Client: The target is an SMI1/KNR4 family protein from Streptomyces: MLVFGVENQGGFFWSLLWSLDGPEADPTVWFREFDEEPIAEQEPLSGFLIQFSLFEASMSADYVALPRRLTAAQAARLTEALHLVPLRPFWPWAPTHFYVAPGLVVHVSSEDGEEFDVWAGASHRSALAPLADLPVDWIRFDG

The starting minibinder is: MTEEERDELIDEIVDEVFDAVDPNGSGAKPKERLKEIWRVVAEAFGLDDILPEIKEFLRKLLN

Computed backbone of the complex, before any changes:
Amino acid sequence: MLVFGVENQGGFFWSLLWSLDGPEADPTVWFREFDEEPIAEQEPLSGFLIQFSLFEASMSADYVALPRRLTAAQAARLTEALHLVPLRPFWPWAPTHFYVAPGLVVHVSSEDGEEFDVWAGASHRSALAPLADLPVDWIRFDG
Amino acid sequence: MTEEERDELIDEIVDEVFDAVDPNGSGAKPKERLKEIWRVVAEAFGLDDILPEIKEFLRKLLN
């Protein structure tokens, strides 16, 4: 679900538009919903591919922590012990940041900067320990 | 680099990311789909020079 300008097998969420940037190094990635104007991702292709890989891996992880929506204070507490991936936000529609710790990839999204959606994917149960004592409403906590 | 060399580097990149959170392979189908996306994109836009930089970034980030 990454490339539209190369494969014409159907509409996808992201594309690389040849005609806008030409064949240049590290081109702009365009986010595109069906029948909508494209929106530029903040990271060029290199940063976007890193972000998309982290997203897919965290969503596929064996062990998951998923809270109900967090307040800004709760999200700040959750990410305090983690390391921010130093990239611009992923996904223009719902800006998303990635955080890591050993065995743990977390993505944090907010449409409005006030309520936050979080998904944590982990390689083993103890990797979720940094999140264990947070005062949040867990839908799922495999730790 | 050759197509085979590029594909191997892409495999290493994607494997490293998935190994960080899914070492038991539960996400094999999403992982293979992601490798396919990488192959299509890297070929179409000639990313050979960028792939080693991405691999090094991920190695430092995840280790």

Consultant: All structures and outcomes here come from comparing computed predictions, not from measurement.

Client: Does the binder bind the target better with Val40→Trp and Leu62→Ile?

Consultant: No, it is predicted to bind worse. Binder Val40 has no steady target contact, and Leu62 only grazes target Leu54 and Val100. The edited binder cannot be placed reliably, so the contacts don't explain the loss.

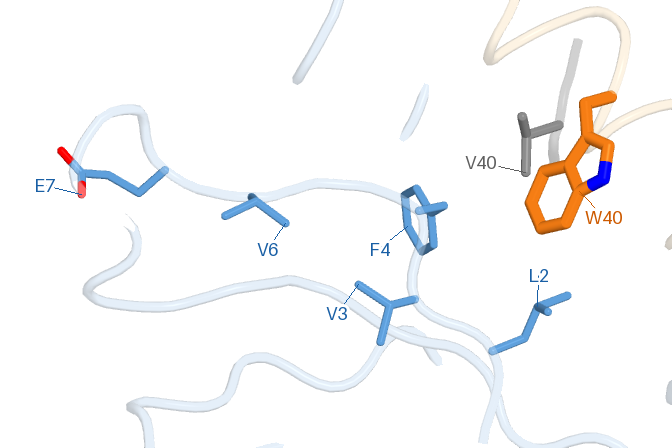
Val40→Trp near target Leu2, Phe4 and Val6, with the old side chain gray, the new one orange and target residues blue. The close-ups each come from a single predicted structure, whose polar contacts are dashed; the description keeps to bonds found in a majority of the models.

Client: Evaluate Val40→Ile alone: better, worse or equivalent?

Consultant: Equivalent, by prediction. Neither side chain at this second-helix position keeps in contact with the target, so the extra carbon seems to add nothing. The parent sequence stays.

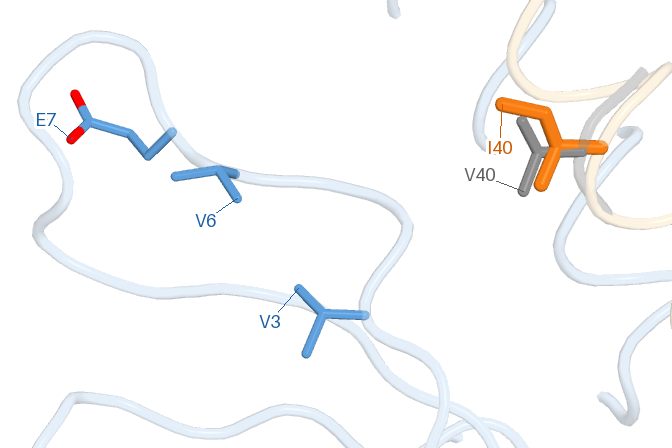
Val40→Ile near target Val3, Val6 and Glu7.

Client: Relative to the parent sequence, is the design with Val17→Thr and Phe45→Met tighter or looser?

Consultant: Looser, as modelled, with no dependable pose. In the parent, binder Val17 in the first helix rests on target Ser53 and Leu54, and Phe45 in the second meets target Leu16, Trp18 and Pro27. Added polarity or the missing ring could each weaken that packing.

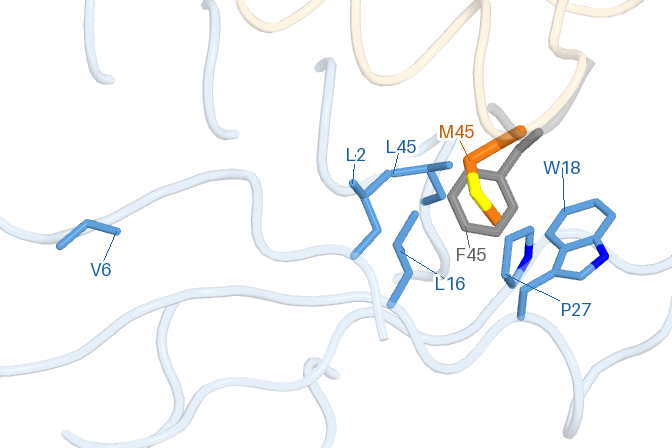
Phe45→Met beside target Leu16, Trp18 and Pro27.

Client: Would a design with Asn24→Ser and Trp38→Tyr outcompete the parent sequence?

Consultant: Yes, plausibly: it is predicted to be far better, and both edits carry forward. In the binder's loop, Asn24 hardly reaches target Asp62, whereas serine hydrogen-bonds to it through both backbone and side chain. In the second helix, Tyr38 keeps tryptophan's contact with target Leu49 and hydrogen bond to Ser53, and adds a bond to the Leu49 backbone. Either edit could account for the gain.

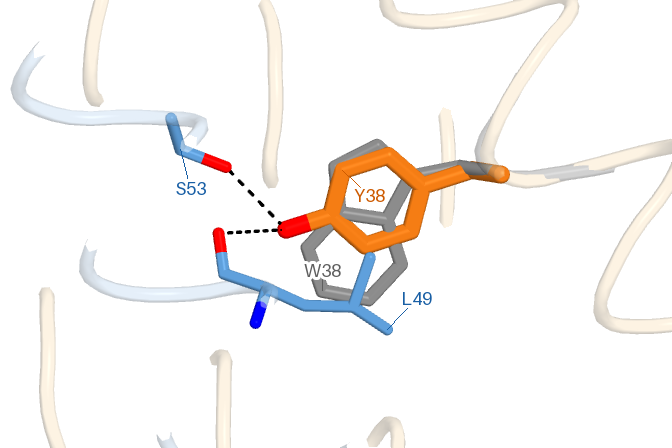
Trp38→Tyr beside target Leu49 and Ser53.

Client: Does Ile50→Gly make this a better or a worse binder?

Consultant: A better one, as predicted, and it becomes the parent sequence. Binder Ile50, in the third helix, lies against target Asp26 and Ser46, while glycine makes no lasting contact. A large hydrophobic group may suit that polar spot poorly. Nearby, binder Leu47 gains contact with target Leu45.

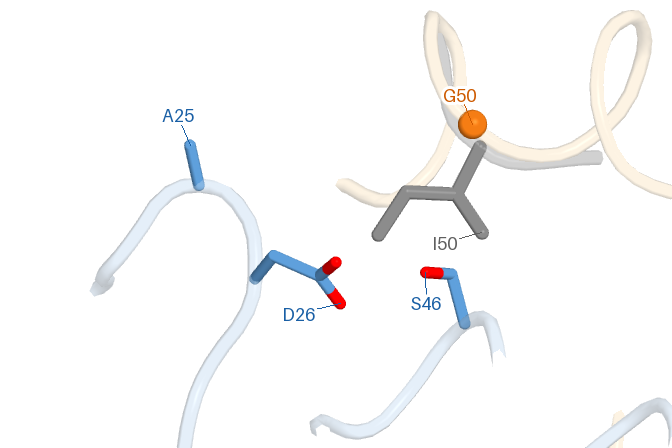
Ile50→Gly near target Ala25, Asp26 and Ser46.

Client: Do Leu58→Arg and Leu62→Tyr leave affinity intact?

Consultant: No, predicted affinity drops sharply. Both third-helix leucines sit at the edge of a hydrophobic patch formed by target Ile50, Leu54 and Val100. A charge or a bulky ring may fit badly there, though no trustworthy pose shows it.

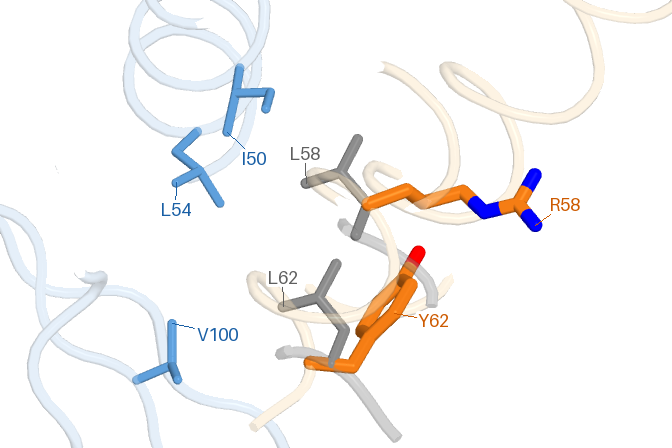
Leu58→Arg and Leu62→Tyr, laid onto the parent's pose, near target Ile50, Leu54 and Val100.

Client: Is binding better with Val21→Ala, Tyr38→Phe, Ala44→Asn and Phe57→Tyr?

Consultant: No, it is predicted to be far worse, and the placement is uncertain. Alanine shortens a side chain that meets target Ala57, Ala61 and Val105, and phenylalanine lacks the hydrogen-bonding hydroxyl of binder Tyr38. The other edits add polarity where the parent touches target Trp18 and the patch around Val85. The blame can't be divided from this design.

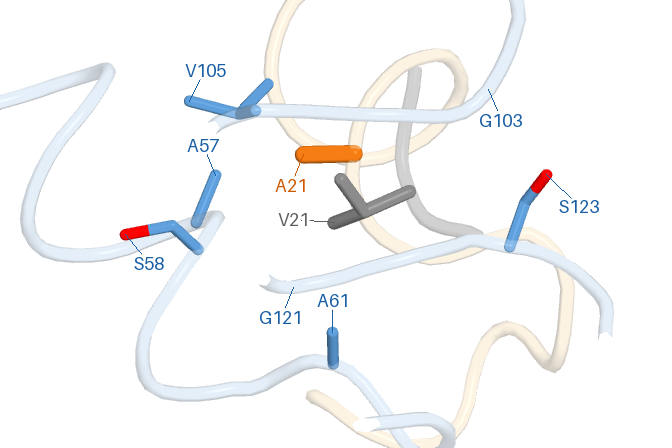
Val21→Ala, laid onto the parent's pose, near target Ala57, Ala61 and Val105.

Client: How do Phe57→Tyr and Leu61→Gln rate: better, worse or equivalent?

Consultant: Far worse, by prediction. Together, these third-helix residues of the parent cover target Ile50, Leu54, Val85, Pro86, Leu87 and Val100. Tyrosine gains a hydrogen bond to the backbone of target Leu84, and glutamine one to target His83, but the pair lets go of Ile50, Leu54 and Leu87. The new bonds apparently don't repay the lost hydrophobic packing.

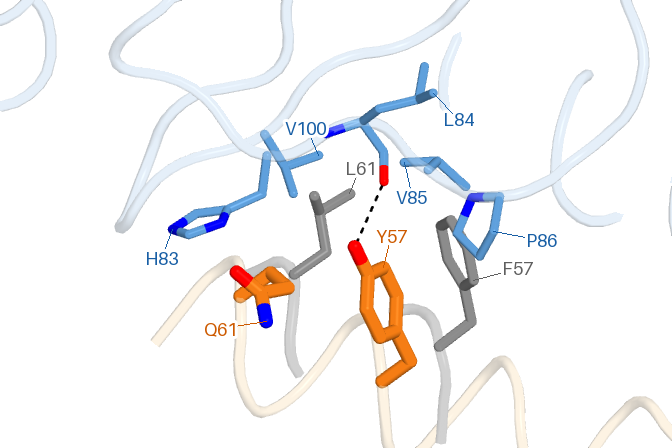
Phe57→Tyr and Leu61→Gln, with the old binder laid onto the new pose, near target His83, Leu84, Val85 and Val100.

Client: Is the design with only Tyr38→Phe tighter or looser than the parent sequence?

Consultant: Much looser, as modelled. The ring still rests on target Leu49, but the hydrogen bonds to that residue's backbone and to Ser53 disappear. Since only a hydroxyl is removed, those bonds are very likely central to the interface.

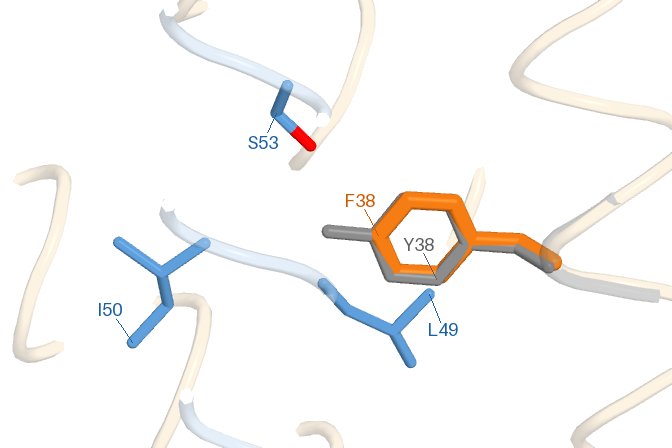
Tyr38→Phe beside target Leu49, Ile50 and Ser53.

Client: Would a design with Ser24→Arg and Leu62→Ile outcompete the parent sequence?

Consultant: No, it is expected to lose by a wide margin, and no clear pose emerges. Arginine might seem a natural partner for target Asp62, but binder Ser24 already hydrogen-bonds to it, in a geometry that a long side chain may not reproduce. The edit at binder Leu62 could also contribute.

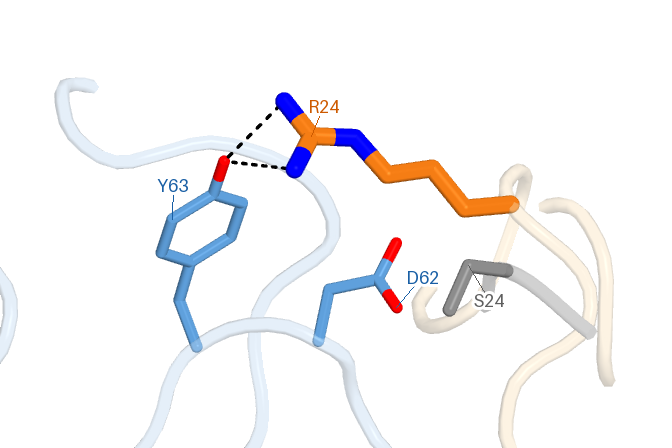
Ser24→Arg near target Asp62 and Tyr63.

Client: Do Pro30→Ile and Leu61→Met make a better or a worse binder?

Consultant: A far worse one, in the predictions. In the second helix, isoleucine leans on target Glu56, which proline only skims. Methionine keeps target Val85 but trades Leu54 and Val100 for Pro86. Losing either leucine's branched fit or proline's rigidity could be responsible.

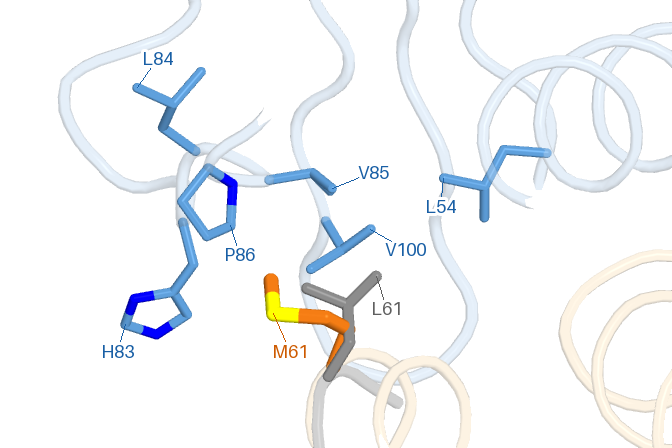
Leu61→Met near target Leu54, Val85, Pro86 and Val100.

Client: Does affinity survive Pro23→Ser, Val40→Glu, Phe45→Tyr and Leu61→Phe intact?

Consultant: No, computed affinity drops. Serine in the binder's loop gains hydrogen bonds to target Asp62 and Ser123. However, Glu40 loses the contact with target Leu2 that valine makes in this parent, Tyr45 loses target Leu2 and Leu16, and Phe61 reaches only target Pro86. Lost packing again seems to outweigh new polar bonds.

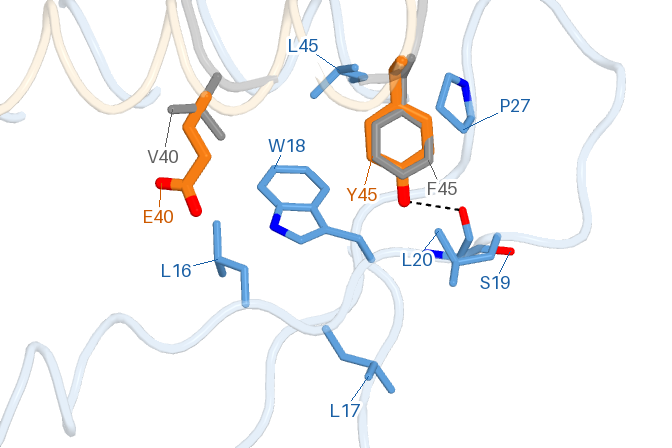
Phe45→Tyr and Val40→Glu with target Leu16, Trp18 and Pro27.

Client: Does the binder do better with Val17→Leu, Arg33→Glu, Val40→Leu and Leu62→Thr?

Consultant: No, predicted binding is far worse. Binder Arg33, in the second helix, donates a hydrogen bond to the backbone of target Val6, which glutamate cannot do, and Leu17 may crowd target Ser53 and Leu54. Without a credible pose, both explanations are tentative.

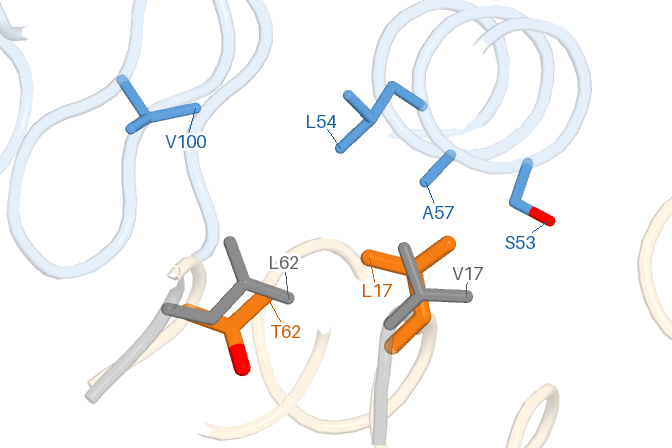
Val17→Leu and Leu62→Thr near target Ser53, Leu54, Ala57 and Val100.

Client: Evaluate Phe18→Tyr: better, worse or equivalent?

Consultant: Far worse, as computed. Binder Phe18, in the first helix, lies across target Glu56 and Ala57. Tyrosine keeps only Ala57, and neighbouring binder Val17 loses target Leu54. The site probably has little room for the added hydroxyl.

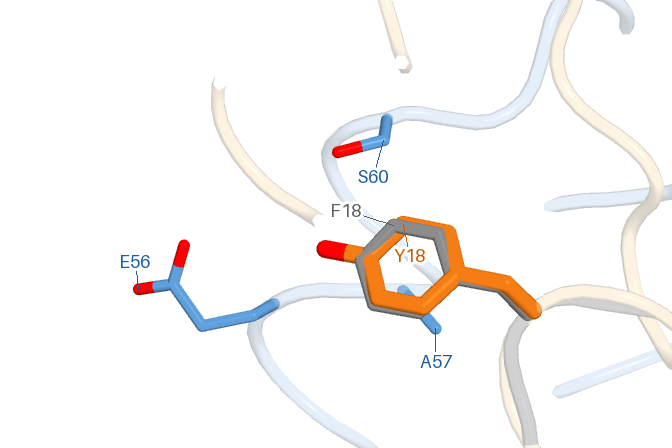
Phe18→Tyr beside target Glu56, Ala57 and Ser60.

Client: With Val41→Ala, Ala44→Lys, Asp49→Glu and Gly50→Thr, is the design tighter or looser than the parent sequence?

Consultant: Tighter, by prediction, and all four edits carry forward. Binder Thr50 gains contact with target Ser46, where a small polar group plausibly fits. Yet in the second helix, Ala41 gives up valine's packing against target Phe4, Leu16, Leu45 and Leu49, and Lys44 loses target Trp18. Binder position 49 has no steady contact either way. The contacts don't readily explain the gain.

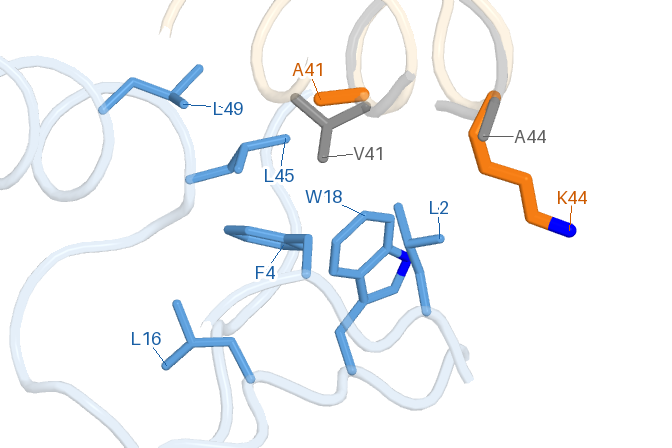
Val41→Ala and Ala44→Lys near target Phe4, Leu16, Trp18 and Leu45.

Client: Would a design with Arg33→Asn and Phe45→Trp outcompete the parent sequence?

Consultant: Plausibly not; they look evenly matched in the predictions, so the parent stays. Asparagine loses the salt bridge that binder Arg33 now makes with target Glu56. Tryptophan keeps target Trp18 and Pro27 while exchanging Leu20 and Leu45 for Leu2 and Leu16. Both edits may be neutral, or they may cancel.

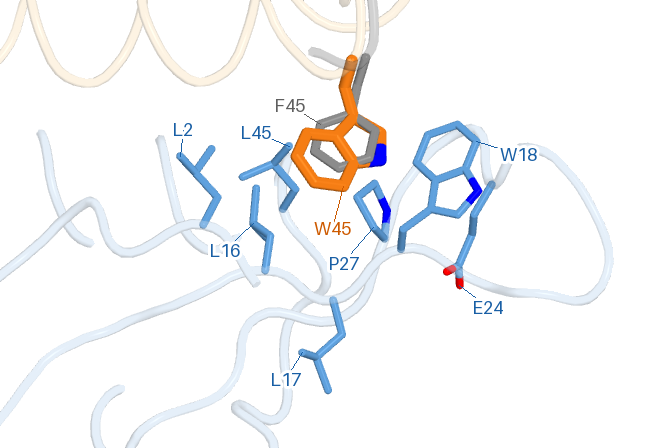
Phe45→Trp near target Leu2, Leu16, Trp18 and Pro27.

Client: Do Val17→Ser, Phe18→Arg, Ala20→Arg and Ile37→Lys give a better or a worse binder?

Consultant: A far worse one, as modelled, with no settled pose. In the parent, binder Val17 and Phe18 grip the target helix from Ser53 to Ala57, Ala20 brushes the area around target Leu104, and Ile37 in the second helix meets target Phe4 and Phe52. Polar and charged groups are probably costly to bury at these sites.

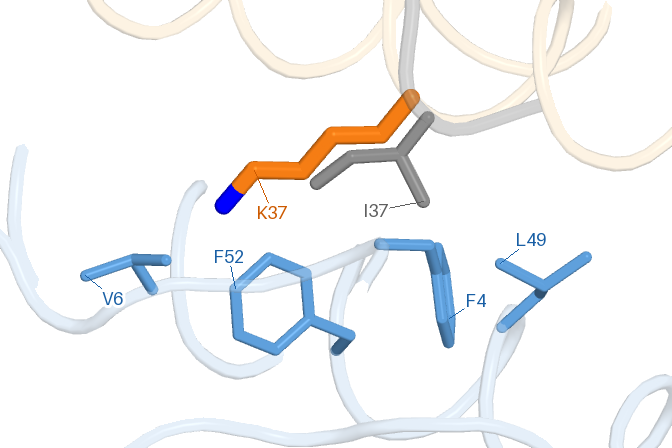
Ile37→Lys near target Phe4, Val6, Leu49 and Phe52.

Client: Which design comes out best overall?

Consultant: The one carrying Asn24→Ser, Trp38→Tyr, Val41→Ala, Ala44→Lys, Asp49→Glu and, by way of glycine, Ile50→Thr. It is predicted to bind far better than the start, with a confidently modelled interface.

Its sequence is: MTEEERDELIDEIVDEVFDAVDPSGSGAKPKERLKEIYRVAAEKFGLDETLPEIKEFLRKLLN

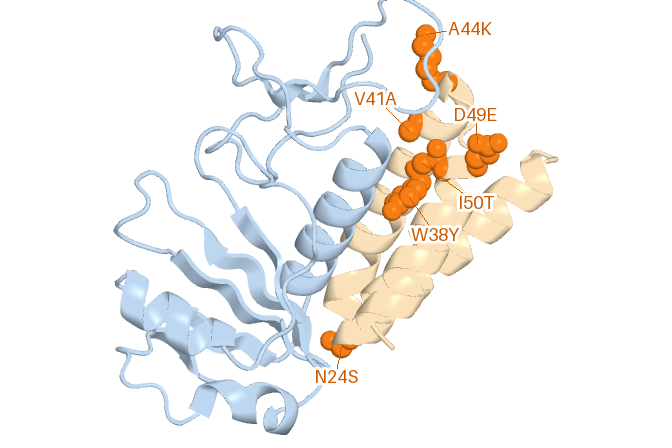
The whole final complex, with the target pale blue, the binder pale orange and side chains that differ from the start as orange spheres.

Client: What does this target want from a binder?

Consultant: The predictions favor hydrophobic packing around a few well-placed hydrogen bonds. The clearest evidence is for binder Tyr38, whose hydroxyl bonds to target Leu49 and Ser53, and binder Phe18, which does much better against target Glu56 and Ala57 without a hydroxyl. At binder position 50, glycine beats isoleucine, and threonine also appears to fit.

The remaining preferences rest on grouped edits and are less certain. They point to binder Ser24 at target Asp62, compact valines at binder positions 17 and 21, Ile37 against target Phe4 and Phe52, and phenylalanine or perhaps tryptophan at binder position 45 beside target Trp18. Binder Phe57 and Leu61 suit the hydrophobic patch around target Val85.

The predictions discourage putting charges into these packed sites or trading their packing for extra hydrogen bonds. Binder Leu62 also deserves caution: it makes little contact, yet every design that changes it fares worse, though always alongside other edits.